Biochemist: The target is the phage tail assembly chaperone from Acinetobacter tandoii: MNTANAIALPNLASLFLAAADNREIETHEIEGLGKVGIKKLSIAARDEWVASEKHSTICLLQNAVCDPDTGSLVLKEIELERLKELPTTIVDSLIEKIFKHNGMKTVKDLREEQQSEELKNSKADQS

The starting nanobody, numbered sequentially along its chain, is: QVQLVESGGGSVQPGGSLRLSCVVSGYTDSIKTVGWFRQVPGKGLEWVSGILRNLGYTYYADSVKGRFTISQDNAKNTVYLQMNSLKPEDTAMYYCAASGEYSLGGEDYDYWGKGTQVTVSS

Structural biologist: All the structures and binding effects we discuss are predicted by computation, not measured in a laboratory.

Biochemist: The first round is E101S, in the binder's CDR3. What happens?

Structural biologist: It is predicted to bind worse than the starting design, which remains our reference. Glu101 lies against the target's His55 and hydrogen-bonds to both the backbone and side chain of its Thr57. Serine is polar but probably too short to do the same. The variant has no reliable pose, so that is an inference.

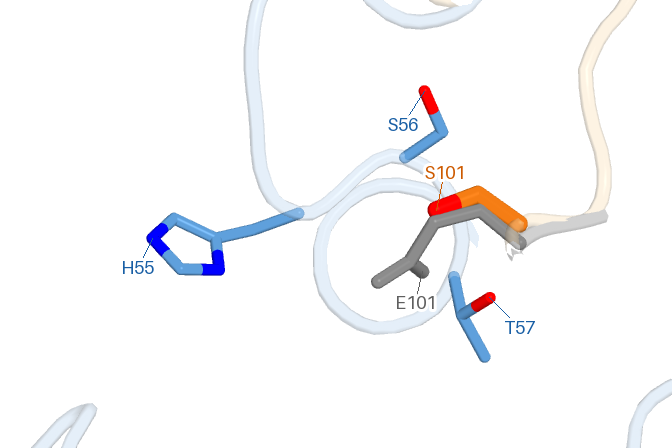
E101S near the target's His55, Ser56 and Thr57, with the old side chain gray, the new one orange and target residues blue. Each close-up shows one of several predicted models, with close polar atoms joined by dashes; the text goes by what most predictions agree on, which may be fewer bonds.

Biochemist: What about E101G at the same position?

Structural biologist: The modelled interface deteriorates sharply, and the binder cannot be placed with confidence. Glycine leaves no side chain to meet the target's His55 or Thr57, and it may also loosen the loop.

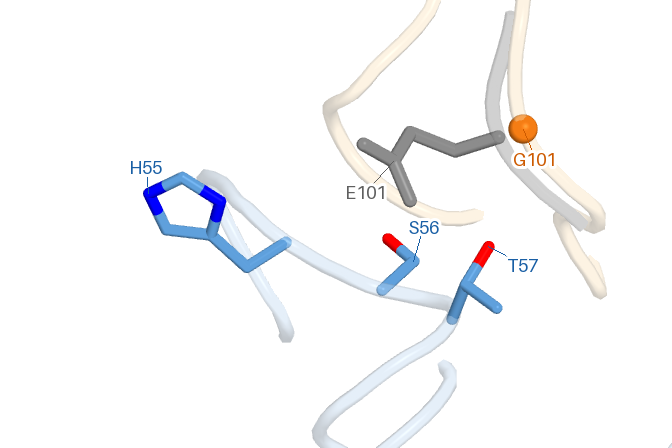
E101G laid onto the reference pose, beside the target's His55, Ser56 and Thr57.

Biochemist: And E101M?

Structural biologist: That is computed to be unfavorable, again without a dependable pose. Methionine has roughly glutamate's reach but no carboxylate. Taken with serine and glycine, it suggests that the target's Thr57 needs a good hydrogen-bond acceptor on a sufficiently long side chain.

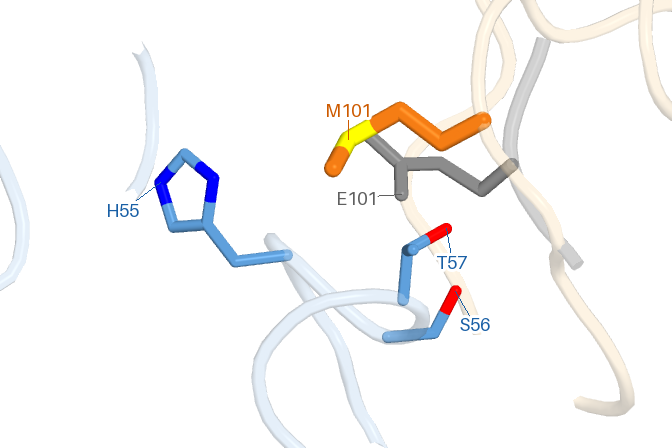
E101M with the target's His55, Ser56 and Thr57.

Biochemist: How does the binder fare with Y57Q in CDR2 and L104I in CDR3 together?

Structural biologist: The pair is predicted to bind much worse. In the reference, the binder's Tyr57 rests on the target's Phe99, Met104, Lys105 and Thr106, while its Leu104 covers the target's Trp49 and Val50. Glutamine gives up a broad ring, and isoleucine moves a branch closer to the backbone. Either could spoil the fit, but the pose is uncertain and their effects cannot be separated.

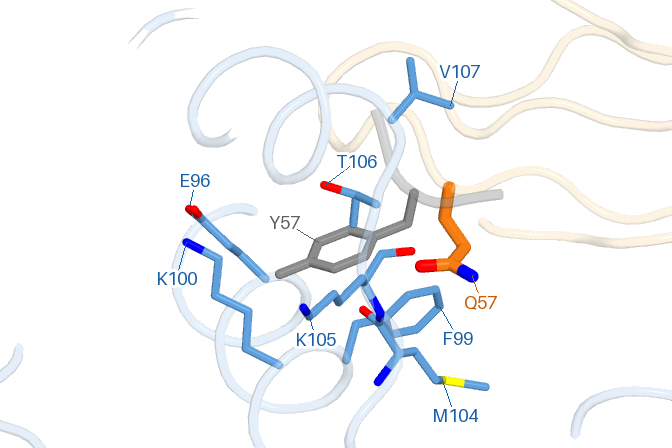
Y57Q among target residues including Phe99, Met104, Lys105 and Thr106.

Biochemist: What does Y102N do in CDR3?

Structural biologist: It is computed to be strongly unfavorable. The binder's Tyr102 sits against the target's Thr57, Asp92 and Ile95, hydrogen-bonds to Asp92, and uses its backbone to bond with Trp49 and Thr57. No trustworthy pose emerges for asparagine, which probably can neither fill that space nor reach Asp92.

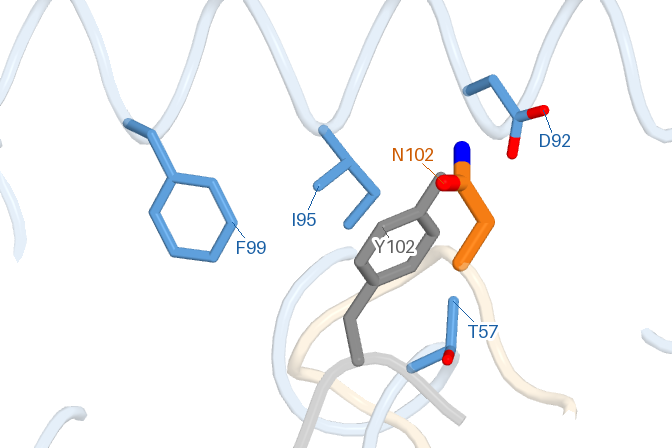
Y102N laid onto the reference pose, near the target's Thr57, Asp92, Ile95 and Phe99.

Biochemist: Next comes L104M, also in CDR3.

Structural biologist: Predicted binding is essentially unchanged, so the reference keeps leucine. Methionine touches the same target residues, Trp49 and Val50. That nonpolar patch seems to accept either side chain.

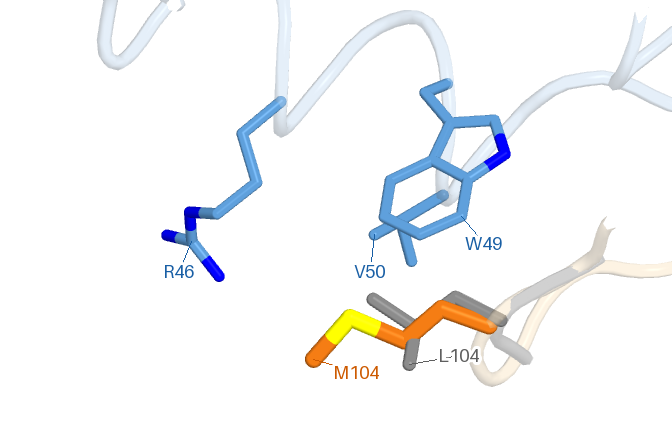
L104M beside the target's Arg46, Trp49 and Val50.

Biochemist: Back at binder position 102, what about Y102F?

Structural biologist: The modelled interface deteriorates. Phenylalanine keeps the ring but lacks the hydroxyl that lets tyrosine bond to the target's Asp92. Although the variant's placement is doubtful, such a small chemical difference points to that bond as important.

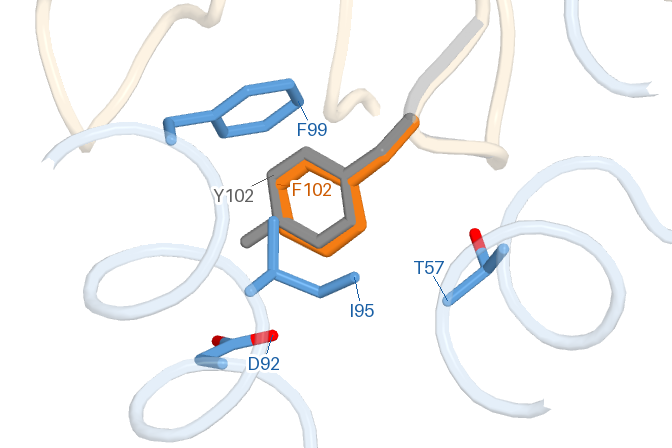
Y102F with the target's Thr57, Asp92, Ile95 and Phe99.

Biochemist: And Y102W?

Structural biologist: Tryptophan is predicted to bind far worse, with no convincing pose. Its double ring may crowd the space by the target's Thr57 and Ile95, and its hydrogen-bond donor sits in a different place from tyrosine's. These substitutions suggest that the site needs both a single ring and a hydroxyl at its tip.

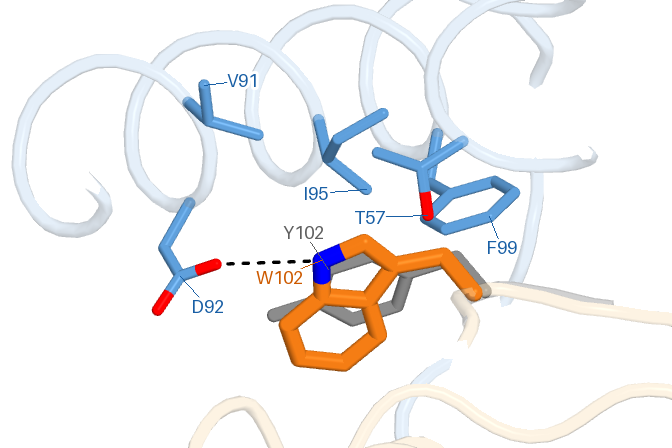
Y102W near the target's Thr57, Val91, Asp92, Ile95 and Phe99.

Biochemist: This round combines I51R and Y57Q, both in CDR2.

Structural biologist: Together they are computed to be highly unfavorable, and the binding geometry is unresolved. The binder's Ile51 only grazes the target's Val107, so a long, charged arginine might disturb the loop itself. Glutamine again removes the ring that lies on the target's Phe99 and Met104. Y57Q is common to two poorly performing pairs, which is suggestive but does not isolate it.

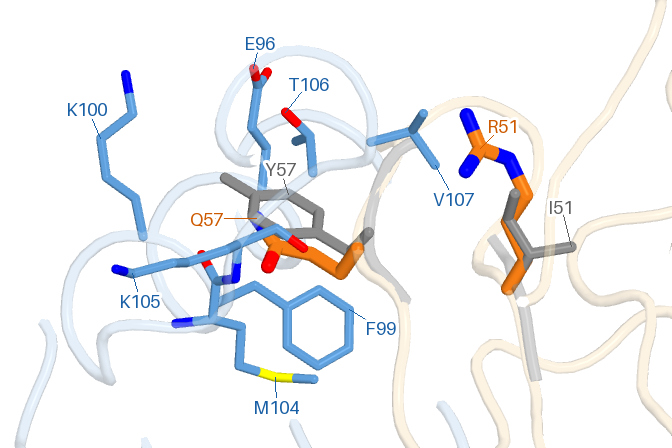
I51R and Y57Q laid onto the reference pose, with target residues including Phe99, Met104 and Val107.

Biochemist: What comes of T58H in CDR2 with E101W in CDR3?

Structural biologist: The modelled interface deteriorates badly, leaving no reliable pose. The binder's Thr58 pairs backbone to backbone with the target's Lys105, a bond histidine could in principle keep. Tryptophan removes the carboxylate facing the target's Thr57 and adds bulk. That fits the other results at position 101, though histidine may contribute too.

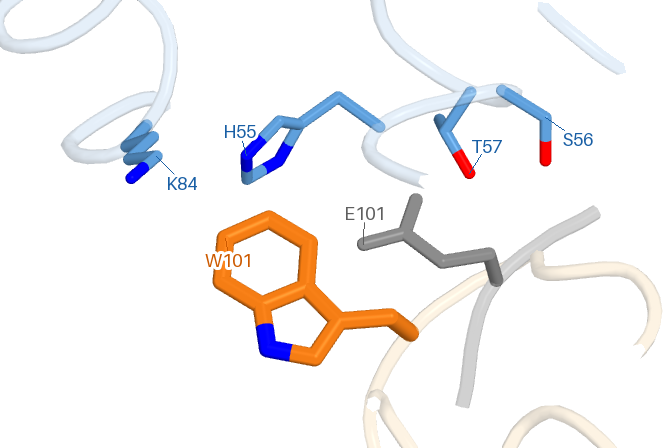
E101W near the target's His55, Ser56, Thr57 and Lys84.

Biochemist: Further along CDR3, how does D108G do?

Structural biologist: It is predicted to bind worse. The binder's Asp108 hydrogen-bonds to the target's Ser56, and glycine has no side chain to offer. Losing that bond or making the loop more flexible could explain it, but the pose is too uncertain to say which.

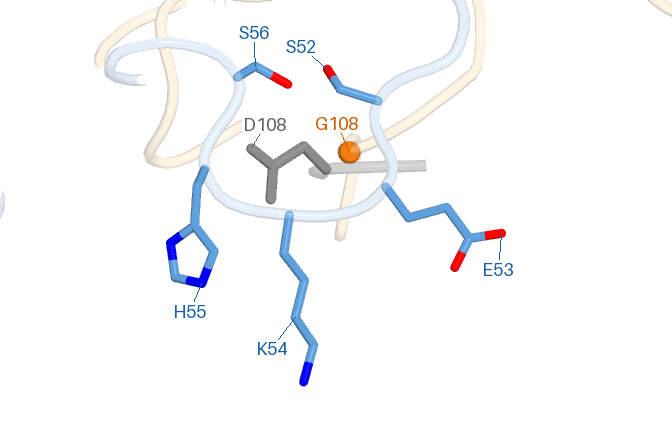
D108G alongside the target's stretch from Ser52 to Ser56.

Biochemist: Now take Y102N with L104W, both in CDR3.

Structural biologist: The combination is computed to be very unfavorable, with no credible placement. Asparagine gives up tyrosine's fit against the target's Asp92 and Ile95, and was already very costly alone. Tryptophan replaces the leucine on the target's Trp49 and Val50. It does not rescue the design, but we learn little about its own effect.

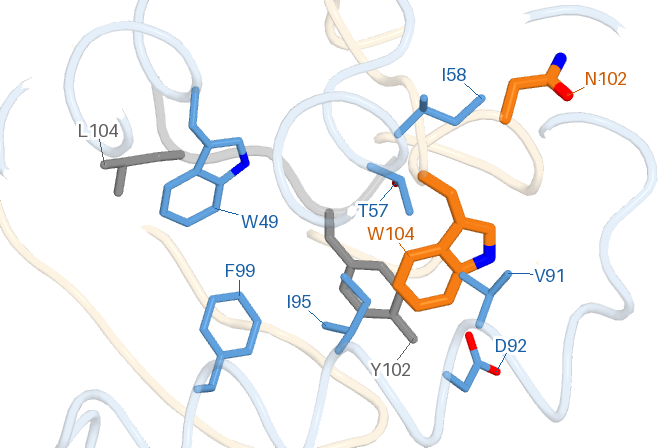
Y102N and L104W laid onto the reference pose, with target residues including Trp49, Thr57, Asp92 and Ile95.

Biochemist: What about Y57P in CDR2?

Structural biologist: Proline is predicted to bind much worse, and its pose is unreliable. It removes the aromatic surface lying on the target's Phe99 and Met104. It also constrains the backbone between the binder's Gly56 and Thr58, which bond to the backbone of the target's Val107 and Lys105, respectively. Both packing and backbone pairing may suffer.

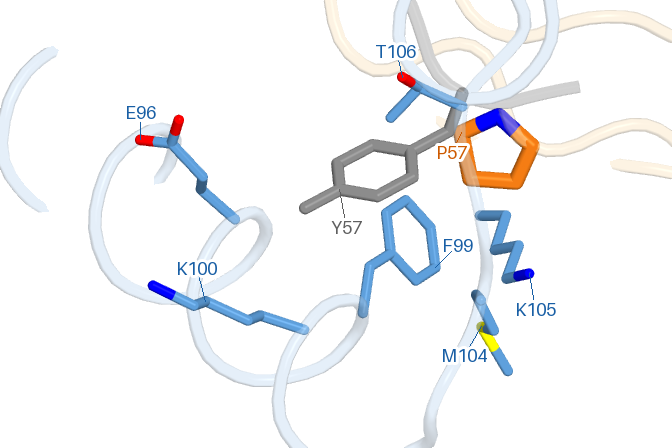
Y57P among target residues including Phe99, Met104, Lys105 and Thr106.

Biochemist: Staying in CDR2, what about Y57F with T58V?

Structural biologist: The modelled interface improves, and this becomes the reference. The binder's Phe57 keeps tyrosine's contacts and adds the target's Glu96 and Lys100. Val58, branched like threonine, preserves the backbone bond to the target's Lys105. Elsewhere, the binder's Asp108 comes against the target's Glu53, and its Lys32 loses a salt bridge with the target's Asp92. Each change swaps a polar side chain for a nonpolar one of similar shape, which may suit this surface, but neither can take the credit alone.

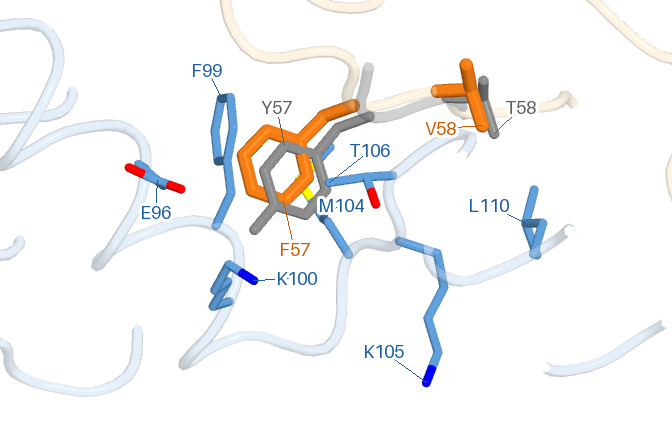
Y57F and T58V with target residues including Glu96, Phe99, Lys100, Met104 and Lys105.

Biochemist: On that background, what does L104Q do in CDR3?

Structural biologist: It is computed to be favorable and is carried forward. In the current reference, the binder's Leu104 packs against only the target's Trp49. Glutamine touches both Trp49 and Val50 and hydrogen-bonds to the target's Arg46. Meanwhile, the binder's Tyr59 meets Trp49, and its Asp108 leaves Glu53. Methionine made no difference earlier, so the gain may come from adding a polar tip while preserving the packing.

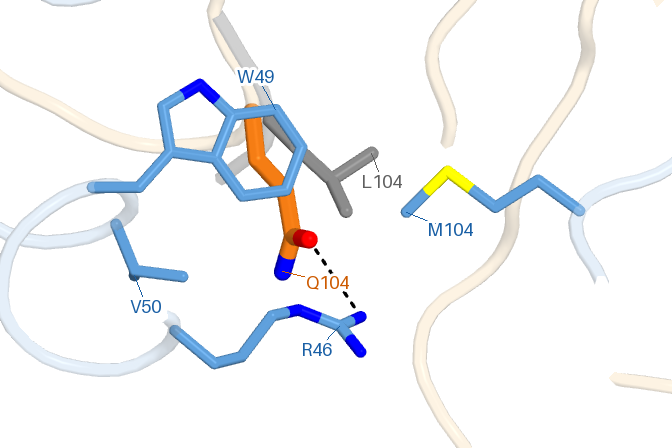
L104Q beside the target's Arg46, Trp49, Val50 and Met104.

Biochemist: And Y59F, in CDR2?

Structural biologist: This is predicted to bind better, so it joins the reference. The binder's Tyr59 was resting on the target's Trp49, whereas phenylalanine contacts Trp49, Phe99 and Met104. Without the hydroxyl, the ring probably settles more easily among these hydrophobic side chains. The same swap was unfavorable at binder position 102, where tyrosine has an aspartate to bond with.

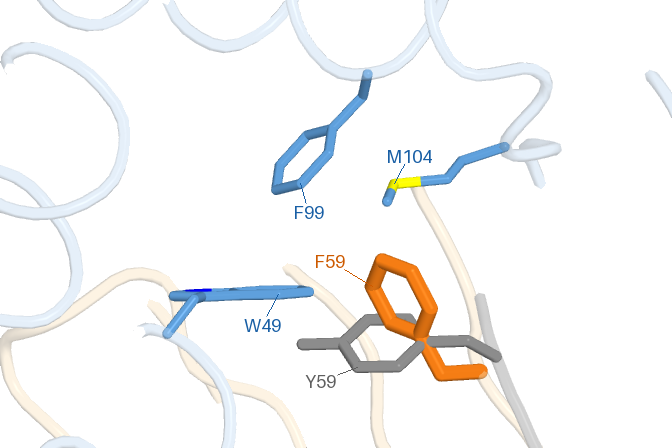
Y59F with the target's Trp49, Phe99 and Met104.

Biochemist: How about K32R in CDR1 with S103P in CDR3?

Structural biologist: The prediction is about level with the reference, so neither change is kept. The binder's Lys32 only brushes the target's Asp92, while arginine forms a salt bridge with it. Proline, like serine, makes only glancing contact with the target's Trp49 and Ser56. The binder's Tyr102 and Asp108 gain contacts with the target's Ser56, and Asp108 bonds to the backbone of His55. The binder's Glu107 also moves away from the target's similarly charged Glu53. These shifts look mostly helpful, so the contacts do not explain the flat result.

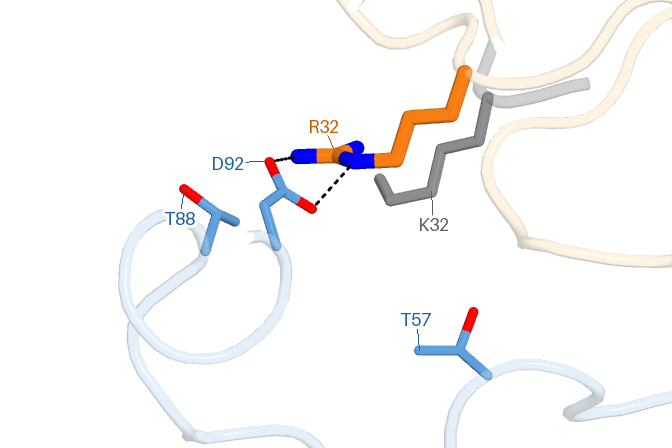
K32R near the target's Thr57, Thr88 and Asp92.

Biochemist: Which design is best overall?

Structural biologist: The one carrying Y57F, T58V, Y59F and L104Q: QVQLVESGGGSVQPGGSLRLSCVVSGYTDSIKTVGWFRQVPGKGLEWVSGILRNLGFVFYADSVKGRFTISQDNAKNTVYLQMNSLKPEDTAMYYCAASGEYSQGGEDYDYWGKGTQVTVSS

It is predicted to bind far better than the starting design, with moderate confidence in the modelled interface. Its Gln104 still rests on the target's Trp49, but the bond to Arg46 is absent from this model, so that explanation remains tentative.

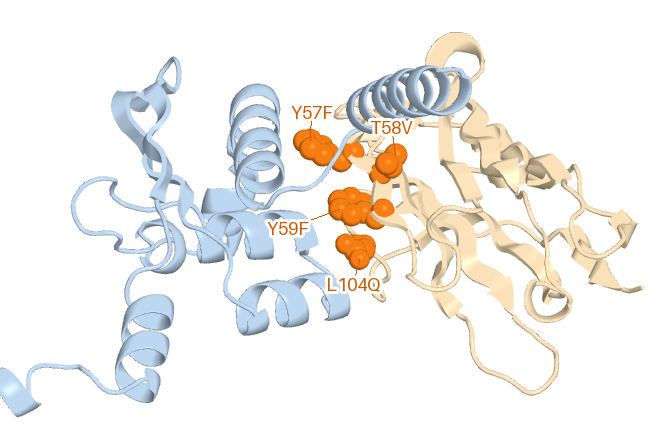
The final complex, with the target pale blue, the binder pale orange and the side chains that differ from the start as orange spheres.

Biochemist: So what does this target want from a binder?

Structural biologist: The predictions favor a nonpolar CDR2 face over the target's Trp49, Ile95, Phe99 and Met104, formed by the binder's Leu52, Leu55, Phe57 and Phe59. Beside it, the binder's Gly56 and Val58 pair with the target's backbone at Val107 and Lys105.

In CDR3, they favor precisely placed polar groups: Glu101 for the target's Thr57, Tyr102 for its Asp92, and Asp108 for its Ser56. Binder position 104 is more tolerant, accepting leucine or methionine against the target's Trp49, with glutamine doing better than leucine.

They argue against removing the carboxylate at binder position 101 or 108, replacing Tyr102 even with another aromatic residue, or putting proline at 57. Glutamine at 57 is also suspect, though it appears only alongside other changes.